# Nanobody recognition of a DUF1795 domain-containing protein

The target was a DUF1795 domain-containing protein from an unclassified member of candidate division NC10.

Target sequence: MLLLLGGLASPWSRAETPLETRLLLGGMVEMLVPTAFHPMPEDILKLKYPMERRPTLVLANDAGSVSLALNHTRNPLPSKELTEAHRAFDRMFRNMYPSAHWFRSEVTSLNGRQFILLELRTPALDTEIRNLMLATSVDERLLLITVNMTKELEGEWLEVANRMIRSVVVKP

Starting nanobody, numbered sequentially rather than by an antibody scheme: EVQLQASGGGLVQAGGSLRLSCAASRSLRSFLSMGWYRQAPGKQRELVASITSFGSTRYPDSVKGRFAISRDNAENTVYLQMNSLKPEDTAVYYCNTITIFDEEFWGQGTQVTVSS

Folding the sequences together gives this model.
Amino acid sequence: MLLLLGGLASPWSRAETPLETRLLLGGMVEMLVPTAFHPMPEDILKLKYPMERRPTLVLANDAGSVSLALNHTRNPLPSKELTEAHRAFDRMFRNMYPSAHWFRSEVTSLNGRQFILLELRTPALDTEIRNLMLATSVDERLLLITVNMTKELEGEWLEVANRMIRSVVVKP
Amino acid sequence: EVQLQASGGGLVQAGGSLRLSCAASRSLRSFLSMGWYRQAPGKQRELVASITSFGSTRYPDSVKGRFAISRDNAENTVYLQMNSLKPEDTAVYYCNTITIFDEEFWGQGTQVTVSS
């Protein structure tokens, strides 16, 4: 039976990856997150982020191959300087990853707030990583939201990642 | 893995000036922010000045108008120009850098002593 479903007018792949609204960072961020995403276990977190400072929150699928990281950093970012920050971040990531493949680099408005959006594929040990990064100012400090996945998972997860980042609302 | 070398401290009379330097072993373009902090005996370490890769600066009221932070990407060095120094500015001064991912690196301190 081939039917027009109510979800077919939507931009997402219907029923393949269930998403739910979550309140993150003590209610600072509201966004769609896959229901299968859970906080990364401490032992895996230590392996993936061996440095003393880690993202404020990391959610991932069971394999850790697709993840969402949120980091409300100590880095100053005045809200009025987002355009200048975009140019600096773009330059910084191009210097860090000179072989990266870039897809987007822009300042865009999502749900009434301006974000820096950087999307690039970067090398890793035995694969490449697709990164969708949002940056904005909250309390005059950088809030960084990153969805990433291994290159092999882009076919399955890139549409979901785009739905996730488009859903971001920063709460007062 | 990142080394920061702070220098330029010393003894100076009230009303005098000093310039502190913080040389990094890695390109300053790797860091989102760079800062100077100070700690007097028995006090908490406090921010004195910070500068971002896009030129935004911050100062607490206690030093605003007297201190100026700057950076030289070609020399991988961050500077703190301290003018109109007061005895209350006596402290060990530390520089730091912070990456966009919130990784923090600290230099060893340099002593600044301001005499009456």

All structures and outcomes described here were predicted by computation, and none was tested experimentally.

1. The first mutation, E103N, removed the charge from a CDR3 glutamate that lay against target Met51. Set against the starting design, the variant was predicted to be an equivalent binder. Asn103 kept the methionine contact, which suggested that the charge contributed little here. The starting sequence remained the working design.

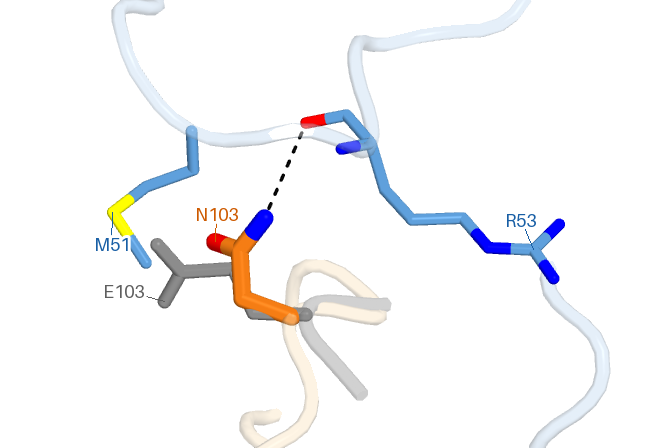
E103N, with the old side chain in gray, the new one in orange, and target Met51 and Arg53 in blue. The close-ups each come from a single predicted structure, whose polar contacts are dashed; the discussion ignores those that don't recur across predictions.

2. F54W enlarged a CDR2 phenylalanine that touched target Leu77, Glu81, Glu84, Ala85 and Ala88. The prediction was that binding would be improved. Trp54 reached target Phe89 and hydrogen-bonded to Glu81. Elsewhere, binder Asp102 gained packing with target Arg74, while binder Ser56 and Arg58 left target Pro78 and Pro76, respectively. The indole probably suited this site by offering both a broad nonpolar face and an NH donor. F54W entered the working design.

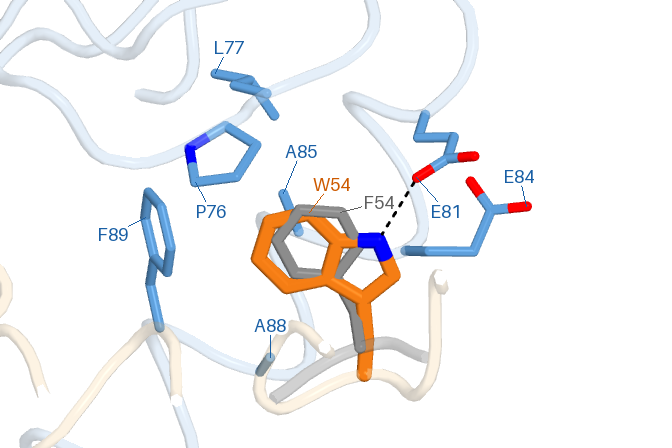
F54W among target Leu77, Glu81, Glu84, Ala85, Ala88 and Phe89.

3. S30G removed a CDR1 side chain that rested on target Met96. Following this mutation, the nanobody was predicted to bind as strongly as before. Gly30 only grazed target Met92 and Met96, so the serine's contact appeared dispensable. The mutation was not kept.

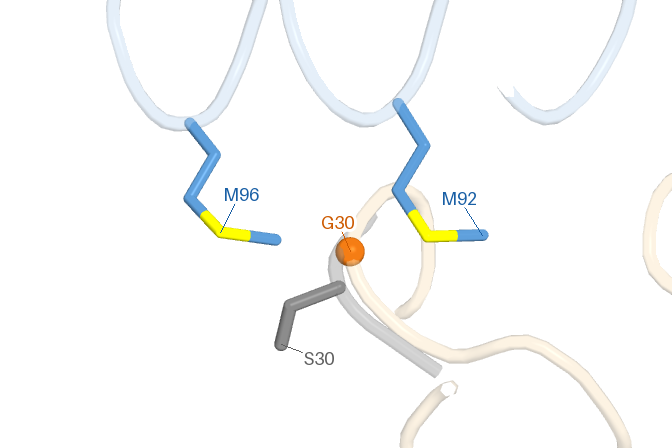
S30G beside target Met92 and Met96.

4. F101Y added a hydroxyl to a CDR3 ring that contacted target Phe93 and Leu144. Compared with the working design, the variant showed essentially no change in computed affinity. Tyr101 made only glancing contact with target Asn71, Phe93 and Tyr97, and binder Trp54 lost touch with target Phe89. Close packing at position 101 seemed unnecessary, and Phe101 stayed.

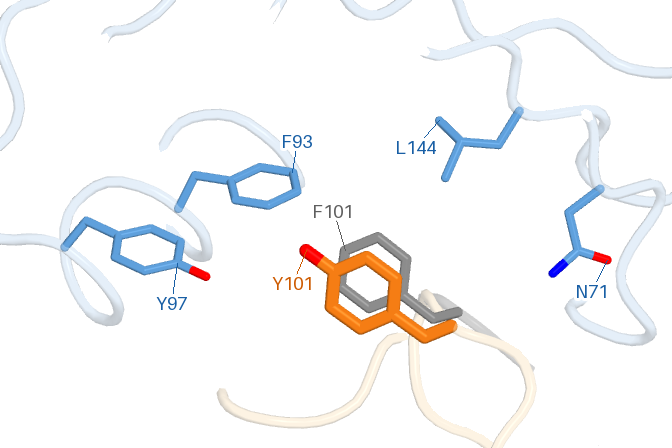
F101Y with target Asn71, Phe93, Tyr97 and Leu144.

5. D102L replaced a CDR3 aspartate that lay against target Thr73 and Arg74, holding the latter through a salt bridge and hydrogen bonds involving both backbones. The variant was predicted to be a far weaker binder than the working design. The nanobody shifted, placing Leu102 against target Arg54 and Pro55. Binder Ile98 and Thr99 lost target Asn75, and binder Leu32 lost target Met92, although new contacts formed with target Tyr97 and Arg53. The aspartate's polar bonds, which a leucine side chain cannot make, had probably anchored the loop. Asp102 was retained.

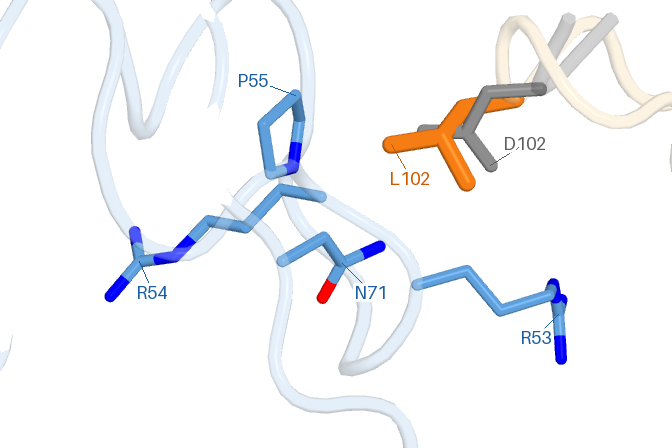
D102L near target Arg53, Arg54, Pro55 and Asn71, with the old binder laid onto the new pose.

6. R29L put a nonpolar residue in place of a CDR1 arginine that touched target Asn95. Binding, as modelled, would be largely unaffected. Leu29 met target Arg91 instead, and binder Phe101 gained target Met96, while binder Leu32 and Asp102 lost packing with target Met92 and Arg74, respectively. These exchanges may have balanced out, and the working design stood.

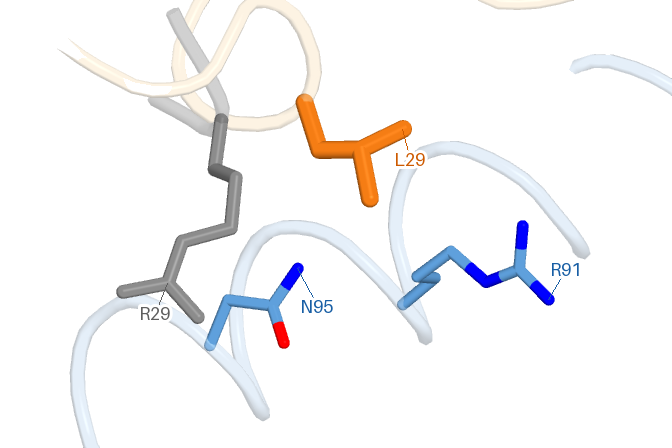
R29L alongside target Arg91 and Asn95.

7. F101T exchanged the CDR3 ring lying on target Phe93 and Leu144 for a small polar side chain. Afterward, the nanobody was expected to bind about as strongly as before. Thr101 merely brushed target Asn71, strengthening the inference that the ring supplied little net benefit. The mutation was set aside.

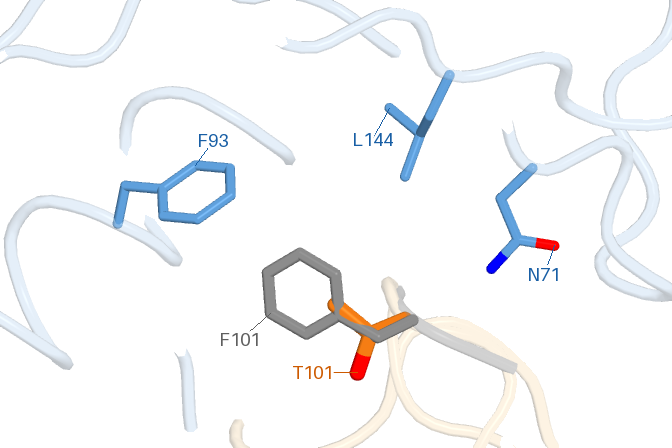
F101T with target Asn71, Phe93 and Leu144.

8. S56D introduced a negative charge at a CDR2 serine that hydrogen-bonded to target Glu81. Relative to the working design, the variant showed a large loss of predicted affinity. Asp56 pressed against target Pro78 and Glu81 without that bond, and binder Ile98 lost contact with target Asn75. The likely cause was the replacement of a donor by a carboxylate that repelled the glutamate. Ser56 stayed.

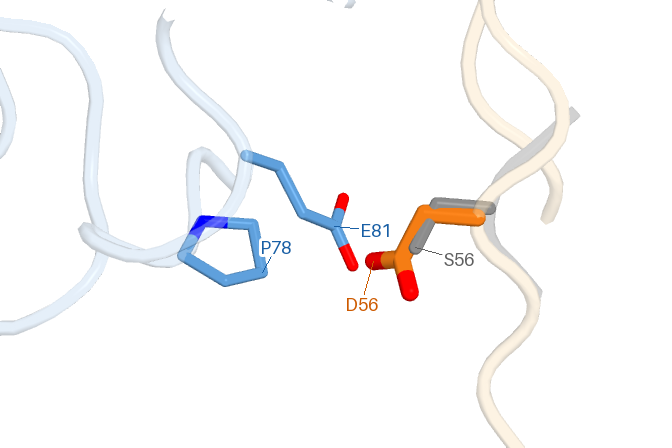
S56D next to target Pro78 and Glu81.

9. T99R placed a long, cationic side chain at a CDR3 position whose backbone hydrogen-bonded to target Asn75. The variant and the working design were predicted to be equivalent binders. Arg99 preserved the bond, although binder Asp102 lost its packing against target Arg74. A main-chain interaction presumably depended little on the side chain. The mutation was not adopted.

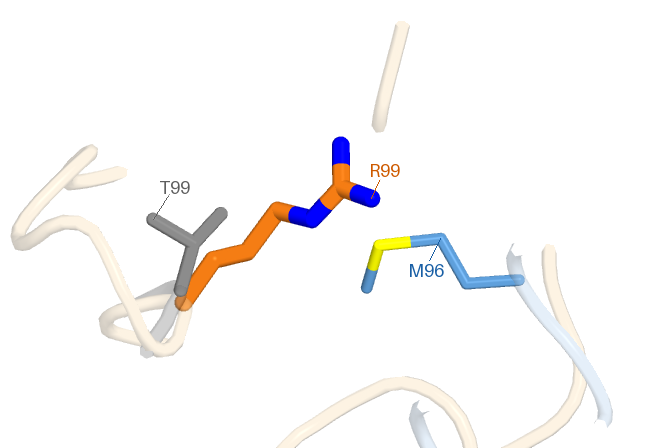
T99R shown with target Met96.

10. I100V shortened a CDR3 isoleucine nestled against target Phe89, Met92 and Phe93. The computation indicated that binding would be left much as it was. Val100 touched the same residues, so a smaller branched hydrocarbon apparently sufficed for this hydrophobic patch. The working design kept Ile100.

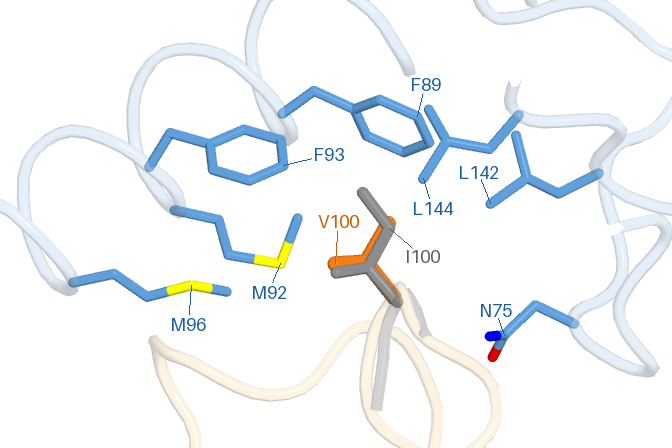
I100V amid target residues including Phe89, Met92 and Phe93.

11. F101W enlarged the CDR3 ring that met target Phe93 and Leu144. With this mutation, the nanobody was predicted to bind about as tightly as before. Trp101 lay against target Phe93 and Met96, and its backbone hydrogen-bonded to target Asn71. Since tyrosine, threonine and tryptophan had all matched phenylalanine, the position appeared permissive. Phe101 again remained.

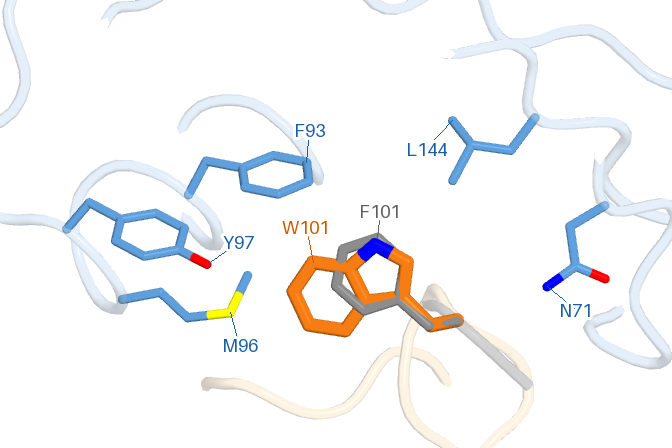
F101W with target Asn71, Phe93, Met96, Tyr97 and Leu144.

12. W54I removed the CDR2 indole that covered target Leu77, Glu84, Ala85, Ala88 and Phe89 and hydrogen-bonded to Glu81. In comparison with the working design, the variant showed a steep fall in computed affinity. Ile54 touched only target Glu81 and Glu84. Binder Ile100 gained target Leu144, but binder Ser33 lost its hydrogen bond to target Asn75, and binder Asp102 lost packing and a backbone hydrogen bond with target Arg74. Hydrophobicity alone seemed insufficient without the breadth of an aromatic ring. Trp54 was retained.

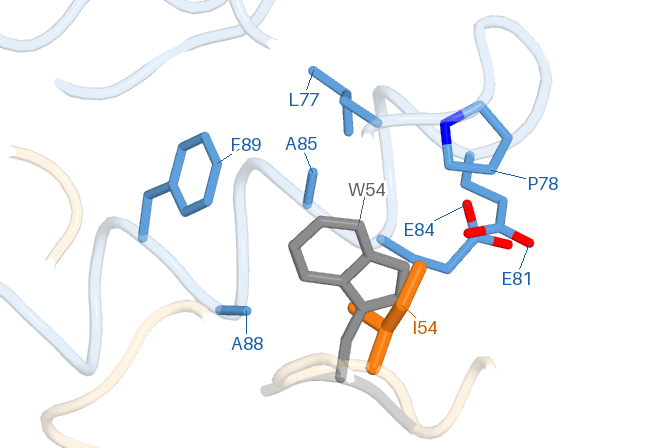
W54I among target Leu77, Glu81, Glu84, Ala85, Ala88 and Phe89.

13. I98R substituted arginine for a CDR3 isoleucine that rested against target Asn75. Set against the working design, the variant was predicted to be a stronger binder. Arg98 lay along both Arg74 and Asn75 of the target, while binder Leu32 and Glu104 lost packing with target Met92 and Arg74, respectively. The contacts did not fully explain the gain, since the mutation brought positive charges together. The longer side chain may have added useful packing while the binder's nearby acidic residues softened the repulsion. I98R joined F54W in the working design.

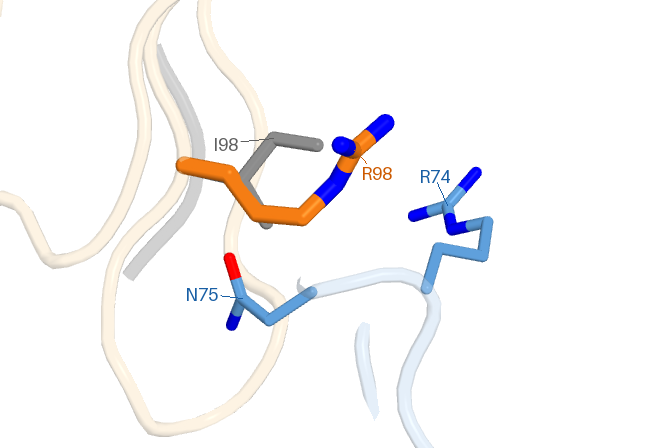
I98R beside target Arg74 and Asn75.

14. This round repeated S56D in the new working design, where Ser56 still hydrogen-bonded to target Glu81. The prediction was that binding would be compromised. Asp56 again sat against the glutamate without the hydrogen bond. The penalty was less severe than in round 8, but its recurrence supported charge repulsion as a cause. The mutation was discarded.

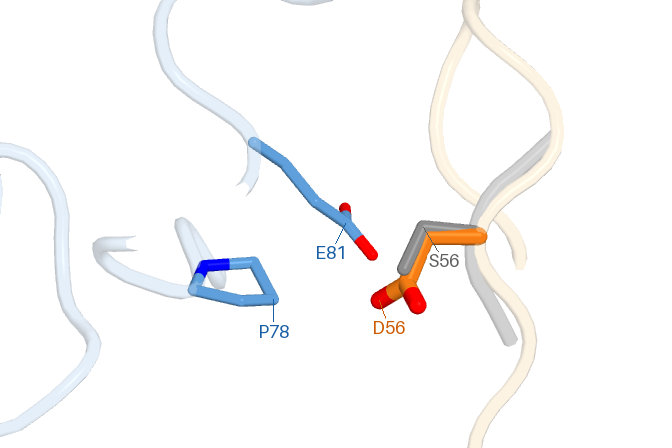
S56D in the Arg98 background, with target Pro78 and Glu81.

15. T52L enlarged a CDR2 threonine that only skimmed target Pro76. Following the mutation, the nanobody was expected to bind as strongly as before. Leu52 settled against the proline, but binder Ser33 lost its own contact there, so one interaction may simply have replaced another. Thr52 stayed.

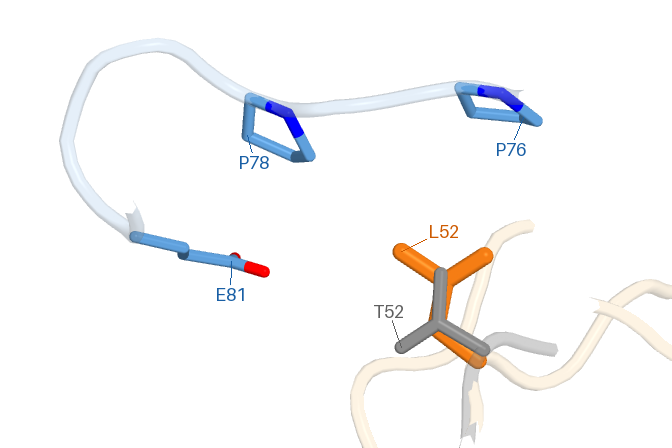
T52L near target Pro76, Pro78 and Glu81.

The best design carried F54W+I98R. It was predicted to bind far better than the starting nanobody, and its interface was modelled with confidence.

Final sequence: EVQLQASGGGLVQAGGSLRLSCAASRSLRSFLSMGWYRQAPGKQRELVASITSWGSTRYPDSVKGRFAISRDNAENTVYLQMNSLKPEDTAVYYCNTRTIFDEEFWGQGTQVTVSS

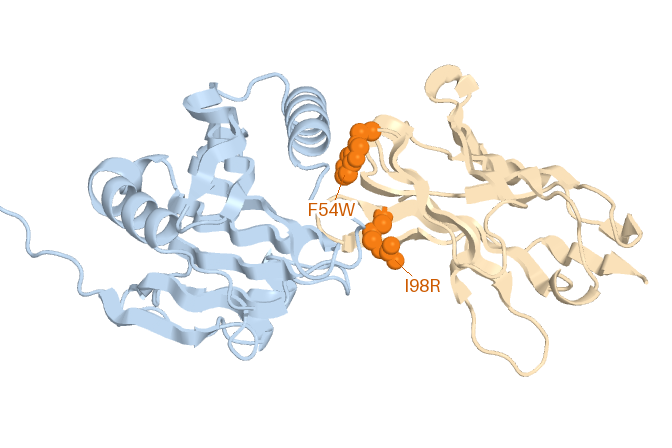
The final complex, with the target in pale blue, the binder in pale orange and the F54W+I98R side chains as orange spheres.

In CDR2, the predictions favored a broad aromatic residue at position 54, preferably tryptophan, which covered the target from Leu77 to the helix bearing Ala85, Ala88 and Phe89. Both Trp54 and the neutral Ser56 offered hydrogen bonds to target Glu81. In CDR3, they favored aspartate at 102 and arginine at 98 against the target's Thr73 to Asn75 loop, which binder Ser33, Glu104 and the backbone of residue 99 also engaged. Either isoleucine or valine at 100 served the hydrophobic patch of target Phe89, Met92 and Phe93.

Binder positions 29, 30, 52, 99, 101 and 103 tolerated the mutations tried without benefiting from them. The changes to avoid, by these predictions, were a smaller aliphatic residue at 54, a negative charge at 56 and a nonpolar replacement for Asp102.